Q: A glutamate on a helix is the lone acidic residue of this site, on a probable TetR family transcriptional regulator from Flavobacterium.

The target is: MKTKVSSRQQEIIEISGKILLEKGIKGLTTKALAAEMNFSESAIYRHFPSKEAILELLLNELYFSMSERLHALVNQDLHAKTNLELLFDSQFTFFSKNPHFVIAILSEGLIDESPSIQTIMLQLIQMKTGIIRQIIERGKAKNEINITIETDALIHIVISTFRMQMFKWKLAHFEFNNVEEGNKIMKTVLQLIEIKK

The starting nanobody is: QWQLVESGGGLVQAGGSLRLSCTASGFTFSIPQMGWYRQTAGNEREWVAFITSSGLAFYADSVKGRFTISRDNAKNTVYLQMNSLKPEDTAVYYCAAVSIDRSSPFSVYTYWGQGTPVTVSS

Here is the predicted structure of the unmutated complex.
């Protein structure tokens, strides 16, 4: 990734992920972070005075890594359905290696109370929507995707499918193969919107 | 009406330093992120750095270690300290403020300054 966090920030991201997996969003605190890193609370508090600051770091790292990865996957030489399949396979693969981000993005309580977290979450959504829109509009122009289906509706369908799959996976404590199961349902959805030749 | 006013641009020799500032006024809400982009002629705007309301700073790889972003919440001002400047840093630098779009609850909006030119001569 061309835009990266410092070595210390990367360590905090990794330790915060461990805390999220073990104790959920309620367990993510500056006190818990300090304990896991063997630092004083004051040493951590100076940079991360709240759960909000820790989530800002996690979600901004997610944004930069996802943006770089997904933009690199856009390929005008591929059928639009295939390009979307590769994009979502990349997403399922990434989150399977990093399930703590699923906990972070599904944490509704803090989102409702923090304009900063809401802003980052909307930035993530807009970035993904923009990339998916580019692929869908190219597919329509190439007669690969049904032009009678409104683009924003297609985007809503594929993103909602992905989000529901991630939610089910989290409820199952990340215990099933989400790459396999997620790709299965997404392939079905993409077949429904494809123009068959 | 909101404004973002940049200052501090100019001409400097390679290896030199400049400090850009951007003051936000007329916003009726907090601004969770402020940052800097830059643009050369014929190219897309390139992200440089941003800083969150809690003070977390993020940098593009091309400027990491040379540039430092900071924020003074009392003055509603963001600064970009640019050290060890190189000719490739020559660009128009734009202040950006990002917040939730109050007219659309499902989007963010980027508020742009008018830009301040920076030229680094060899």

How do they meet?

A: Every structure and outcome here is a computed prediction, and none comes from an assay. Numbering is sequential along each chain, not by an antibody scheme. The binder's CDR2 loop covers that glutamate, target Glu56, and its neighbours Leu57, Asn60 and Phe64. CDR1 and CDR3 meet another helical stretch of the target, from Pro115 onward.

Q: Consider Ser53→Asp/Leu56→His in the binder's CDR2. The serine grazes target Glu56 and Ser116, and the leucine rests on target Phe48, Glu56 and Leu57. Does this raise, lower or preserve binding?

A: It lowers predicted binding greatly, leaving no reliable pose. Aspartate may repel target Glu56, but the histidine could also be responsible. The starting design remains the template, the best so far, on which each mutant is built.

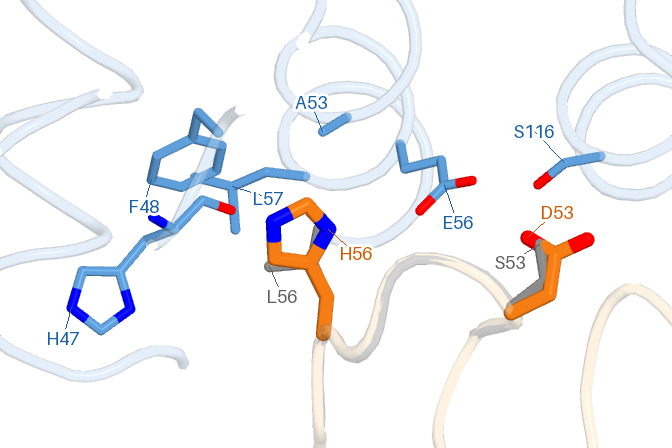
Ser53→Asp/Leu56→His is overlaid on the template's pose, with old side chains gray, new ones orange, and target residues, including Glu56, Leu57 and Ser116, blue. Dashes in these pictures mark polar contacts in a single prediction; a bond that most other predictions lack is treated as absent in the text.

Q: How should Pro32→Ser/Phe106→Ile rank against the template? The CDR1 proline lies against target Pro115, Ser116 and Thr119, while the CDR3 phenylalanine skims target Leu122.

A: Below it, in the prediction. The isoleucine meets target Leu122, but the serine finds no stable partner. Losing the proline's packing may outweigh the contacts its CDR1 neighbours gain.

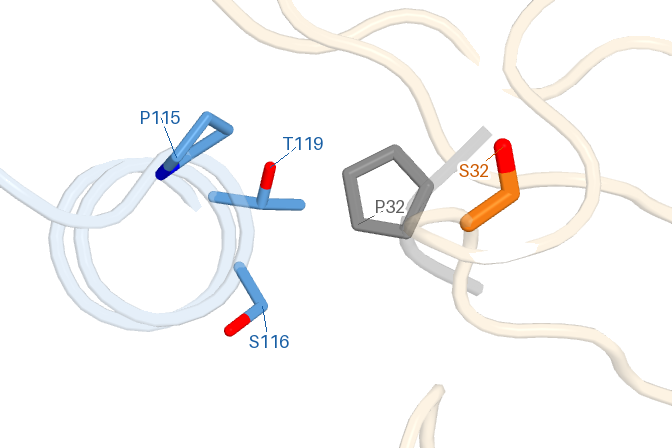
Pro32→Ser is shown beside target Pro115, Ser116 and Thr119.

Q: How does binding shift, if at all, with Leu56→Ser/Phe106→Leu? These again replace the leucine on target Phe48, Glu56 and Leu57 and the phenylalanine near target Leu122.

A: Predicted binding hardly shifts, and the template stays. The serine hydrogen-bonds to target Glu56 and the new leucine sits against target Leu122, perhaps offsetting the lost packing.

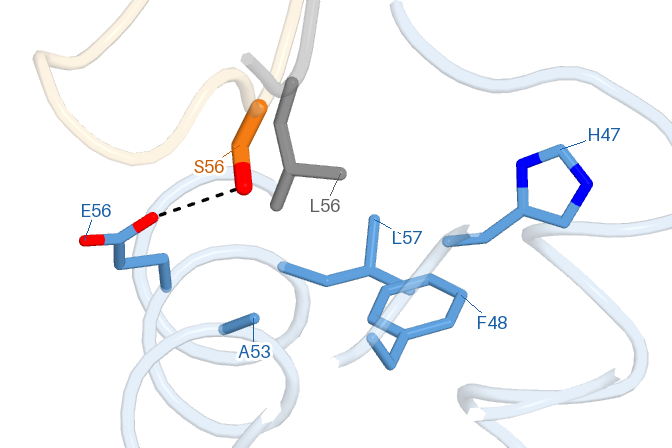
Leu56→Ser is shown with target Phe48, Glu56 and Leu57.

Q: Take Tyr59→Phe/Ser99→Gln. The CDR2 tyrosine just reaches target Thr3 and Lys4, and the CDR3 serine brushes target Thr119. Does binding rise, fall or hold?

A: It is predicted to fall steeply, with no dependable pose. Such faint original contacts do not explain the loss.

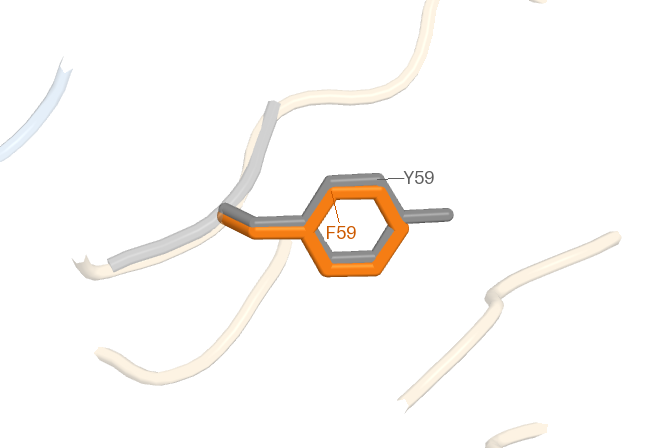
Tyr59→Phe is overlaid on the template's pose, with no target residue near enough to draw.

Q: Where does Thr52→Tyr rank? This CDR2 threonine touches target Glu56 and hydrogen-bonds to it.

A: Above the template in predicted binding, so it becomes the new template. The tyrosine still touches target Glu56, reaches Asn60 and Ile120, and hydrogen-bonds to Asn60. Its ring bridges both helical stretches, which probably outweighs packing lost elsewhere on target Phe64.

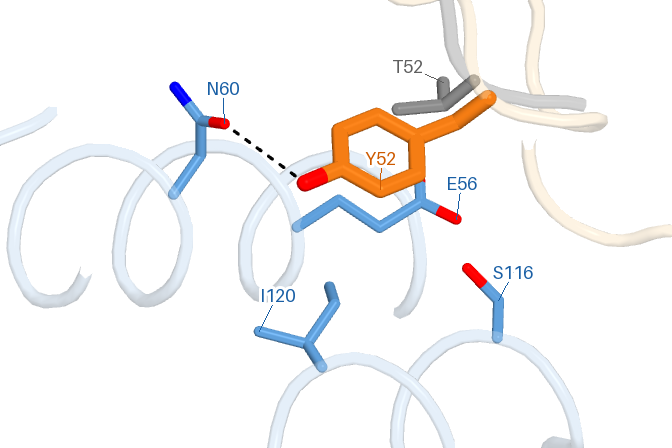
Thr52→Tyr is shown among target Glu56, Asn60, Ser116 and Ile120.

Q: Does binding move with Gln33→Asn/Val108→Phe? The CDR1 glutamine hydrogen-bonds to target Gln123. The CDR3 valine nestles among target Thr119, Leu122, Gln123 and Gln126, with a backbone hydrogen bond to the last.

A: It moves far downward in the prediction, and no convincing pose emerges. Asparagine may fall short of its partner, or the ring may crowd the helix.

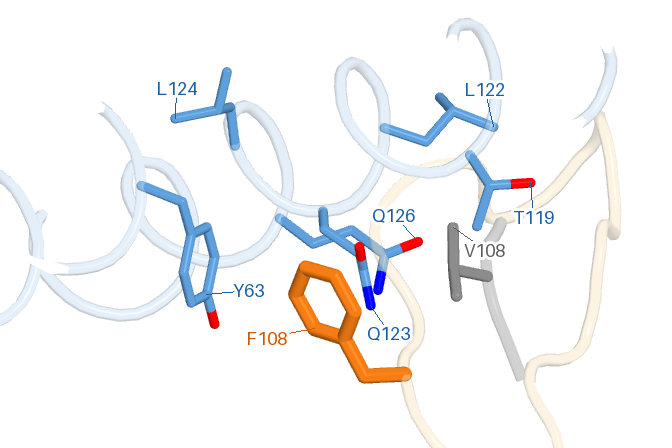
Val108→Phe is overlaid on the template's pose near target Thr119, Leu122, Gln123 and Gln126.

Q: Consider Tyr52→Trp/Ser107→Trp. The tyrosine spans target Glu56, Asn60 and Ile120, and the CDR3 serine grazes target Leu122 and Gln126. What does this do to binding?

A: It raises predicted binding, and both replacements enter the template. Binder Trp52 keeps the tyrosine's contacts, including the hydrogen bond, and adds target Ser116 and Thr119. Binder Trp107 leans on target Gln126, while binder Trp47 and Phe58 regain target Phe64. The broader ring at 52 plausibly fills the space better, though either replacement could carry the gain.

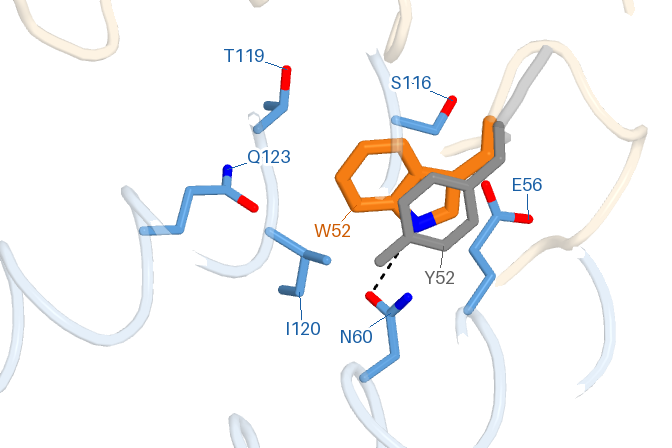
Tyr52→Trp is shown among target Glu56, Asn60, Ser116, Thr119 and Ile120.

Q: How should Ser30→Ile/Phe50→Met/Tyr109→Lys rank? The CDR1 serine skims target Pro115, the CDR2 phenylalanine meets target Phe64, and the CDR3 tyrosine has no lasting target contact.

A: Above the template, by prediction, and all three carry forward. Only the methionine steadily touches the target, still at Phe64. Binder Gln33 recovers a hydrogen bond to target Gln123 lost in the previous step, and binder Phe106 moves to target Gln126 and Thr129, though binder Asp61 loses a salt bridge to target Lys4. The benefit may be indirect and cannot be assigned to one replacement.

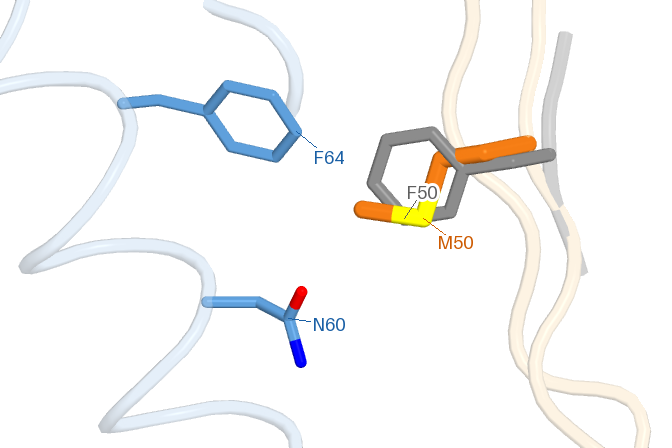
Phe50→Met is shown beside target Asn60 and Phe64.

Q: How does binding shift with Trp52→Tyr/Phe58→Gln? The tryptophan bridges both helical stretches, and the CDR2 phenylalanine covers target Lys4, Val5, Leu57, Asn60 and Phe64.

A: Sharply downward, as modelled. The tyrosine gives up target Ser116 and Thr119, the glutamine makes only glancing contacts, and binder Trp47 and Met50 leave target Phe64. Less buried nonpolar surface is the likely cause.

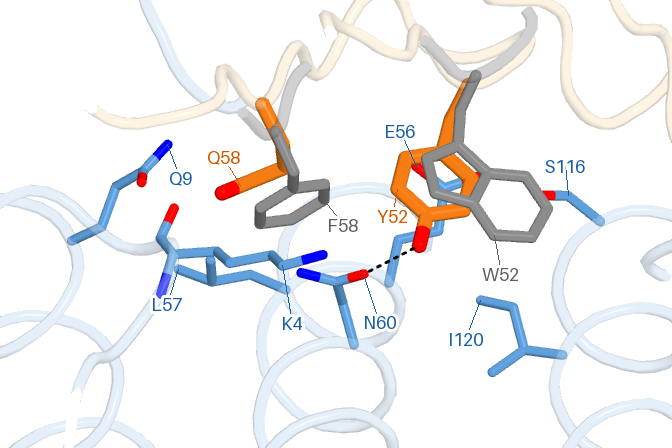
Trp52→Tyr/Phe58→Gln is shown with target Lys4, Glu56, Leu57, Asn60 and Ile120.

Q: Does Trp52→Tyr/Val98→Leu/Val108→Phe raise, lower or preserve binding? Besides the bridging tryptophan, it replaces CDR3 valines, the first touching target Gln123, the second Leu122 and Gln126.

A: It lowers predicted binding greatly. The leucine adds target Thr119 and the phenylalanine adds target Gln123, but the tyrosine covers less, and binder Trp47 and Met50 again leave target Phe64. That repetition suggests the tryptophan helps seat its neighbours.

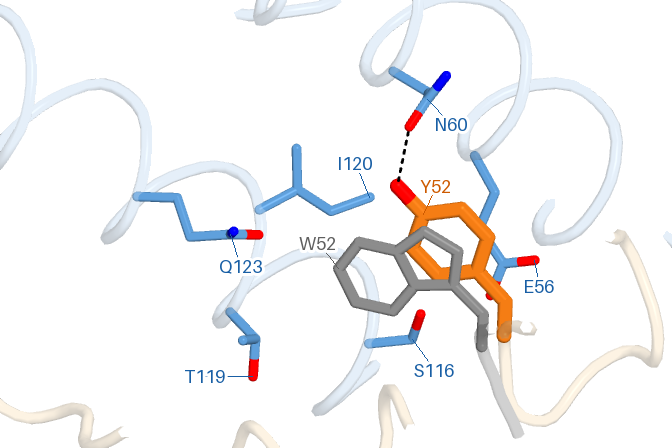
Trp52→Tyr is shown among target Glu56, Asn60, Thr119 and Ile120.

Q: Where does Ser54→Asp rank? This CDR2 serine hydrogen-bonds to target Glu56.

A: Far below the template in predicted binding. The aspartate has no stable contact, and the binder adopts a different pose. Putting a negative charge where a hydroxyl bonds to glutamate probably turns attraction into repulsion.

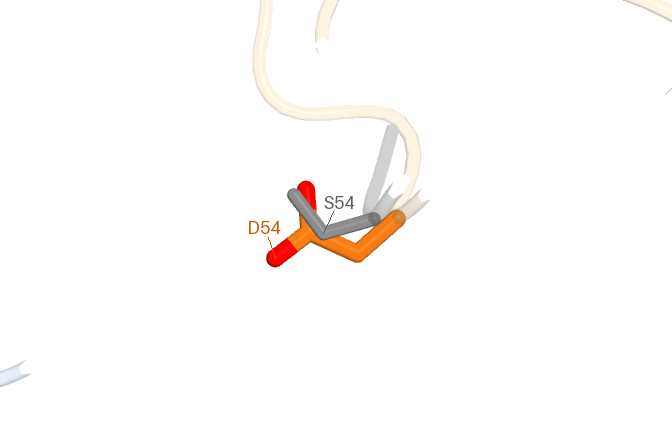
Ser54→Asp is shown with the old binder overlaid on the new pose and no target residue near enough to draw.

Q: Is there any shift with Trp52→Ile/Ile100→Val/Phe106→Asp? The tryptophan forms the bridge, while in CDR3 the isoleucine touches target Gln118 and the phenylalanine target Gln126 and Thr129.

A: A large downward one is predicted. Binder Ile52 retains only target Glu56, the valine moves to target Leu122, and the aspartate keeps only target Gln126. Losing the bridge and its hydrogen bond probably contributes.

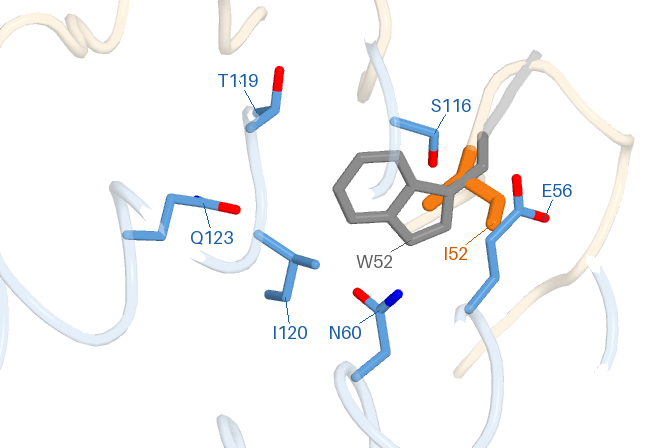
Trp52→Ile is shown with target Glu56, Asn60, Ser116 and Ile120.

Q: Consider Pro32→Gly/Ser53→Glu/Leu56→Ile. The proline rests on target Pro115 and Thr119, the serine now hydrogen-bonds to target Ser116, and the leucine meets target Glu56 and Leu57. What happens to binding?

A: Computed binding drops steeply, with no trustworthy pose. Glycine may loosen CDR1, and the new glutamate brings negative charge near target Glu56, but the three effects cannot be separated.

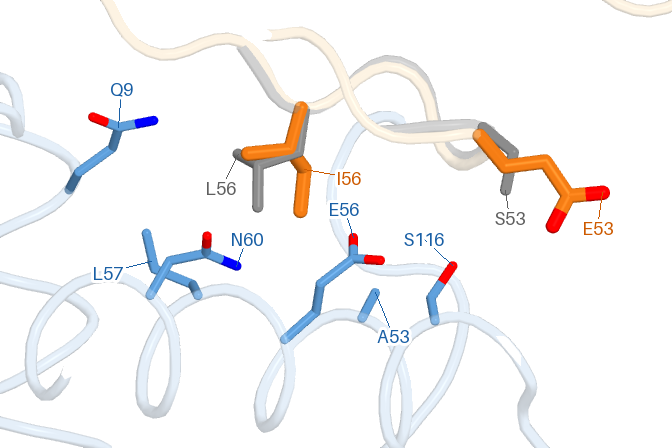
Ser53→Glu/Leu56→Ile is overlaid on the template's pose near target Glu56, Leu57 and Ser116.

Q: How should Pro32→Leu/Ile100→Tyr rank? It replaces that proline on target Pro115 and Thr119 and the isoleucine on target Gln118.

A: Far below the template, by prediction, and its placement is uncertain. Either larger side chain may fit poorly against that helix.

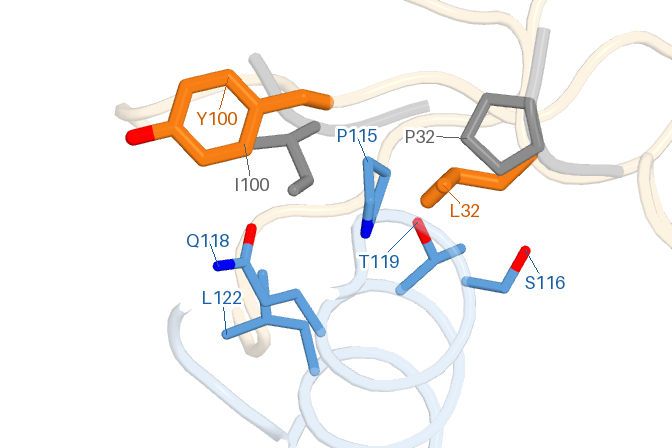
Pro32→Leu/Ile100→Tyr is overlaid on the template's pose near target Pro115, Gln118 and Thr119.

Q: How does binding shift with Phe58→Met/Val108→Tyr? The phenylalanine covers target Lys4, Val5, Leu57, Asn60 and Phe64, and the valine meets target Leu122 and Gln126.

A: Strongly downward, as computed. The methionine keeps only target Asn60 and Phe64, while the tyrosine adds target Gln123 and a hydrogen bond to Gln126. Lost coverage at binder position 58, excess bulk at 108, or both may be responsible.

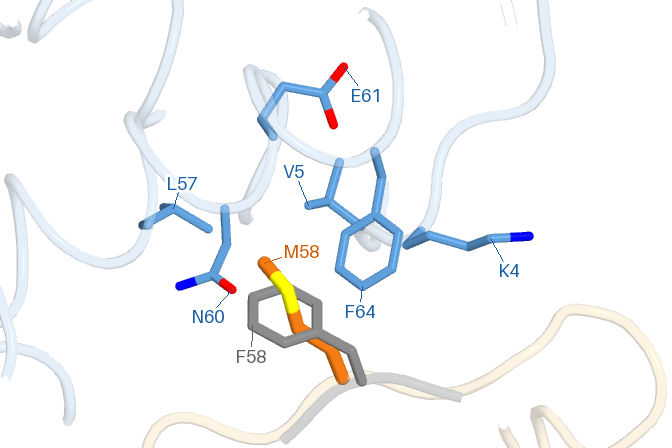
Phe58→Met is shown with target Lys4, Val5, Leu57, Asn60 and Phe64.

Q: Take Val108→Thr alone, at that same spot against target Leu122 and Gln126. Does binding rise, fall or hold?

A: It is predicted to fall a long way, although the threonine touches target Thr119 and Leu122 and hydrogen-bonds to Gln126. Binder Trp107 leaves target Leu122 for Ile125, Gln126 and Thr129, and binder Phe106 loses its hold. Threonine is about valine's size, so the cost may lie in burying a hydroxyl and rearranging the loop.

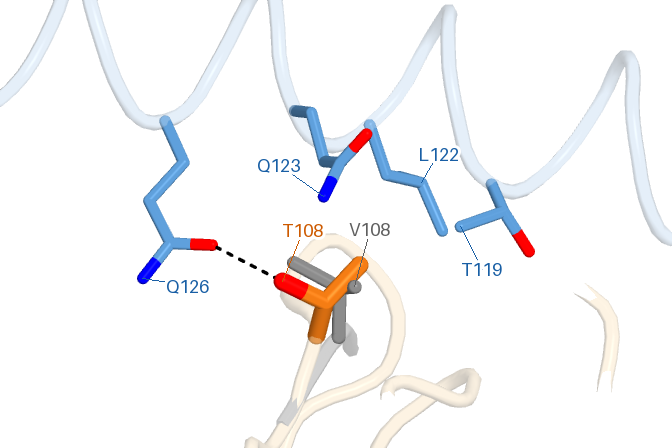
Val108→Thr is shown among target Thr119, Leu122, Gln123 and Gln126.

Q: Where does Gln33→Asp/Phe58→Gly/Val108→Leu rank? The glutamine bonds to target Gln123, the phenylalanine covers the patch around target Leu57, and the valine meets target Leu122 and Gln126.

A: Far below the template in predicted binding, without a credible pose. Removing the ring probably hurts, though the new charge and longer leucine may too.

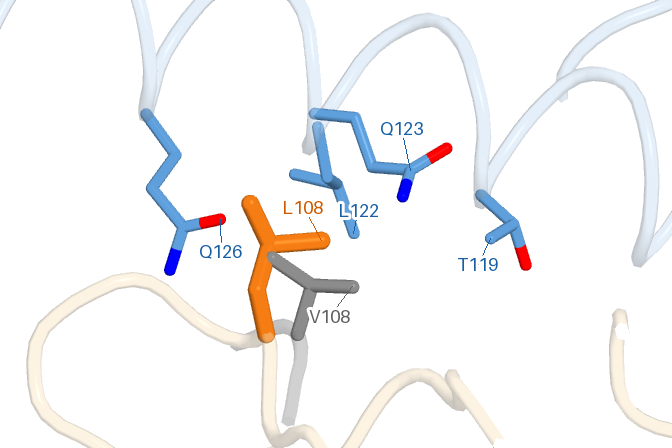
Val108→Leu is overlaid on the template's pose near target Leu122, Gln123 and Gln126.

Q: Which design is best overall?

A: The one carrying Ser30→Ile/Phe50→Met/Thr52→Trp/Ser107→Trp/Tyr109→Lys. It is predicted to bind far better than the start, with a confidently modelled interface.

Its sequence is: QWQLVESGGGLVQAGGSLRLSCTASGFTFIIPQMGWYRQTAGNEREWVAMIWSSGLAFYADSVKGRFTISRDNAKNTVYLQMNSLKPEDTAVYYCAAVSIDRSSPFWVKTYWGQGTPVTVSS

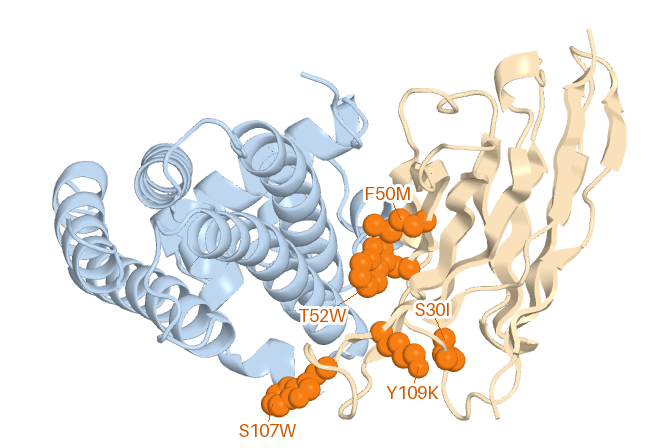
The whole final complex is shown with the target pale blue, the binder pale orange, and side chains that differ from the start as orange spheres.

Q: What does this target want from a binder?

A: The predictions favor two aromatic anchors in CDR2: a large ring at 52, best tryptophan, bridging the helical stretches and hydrogen-bonding to target Asn60, and phenylalanine at 58, joining binder Trp47 and Met50 around target Phe64. They favor keeping binder Pro32 for packing, and Gln33, Ser53 and Ser54 as neutral partners for target Gln123, Ser116 and Glu56 respectively. In CDR3 they favor small, nonpolar Val108 beside aromatic Phe106 and Trp107, together covering target Leu122, Gln126 and Thr129.

They disfavor acidic side chains near target Glu56, smaller anchors, and polarity or bulk at binder position 108, even when hydrogen bonds are gained. Only Thr52→Tyr, Ser54→Asp and Val108→Thr appear in isolation, so the other preferences are less certain.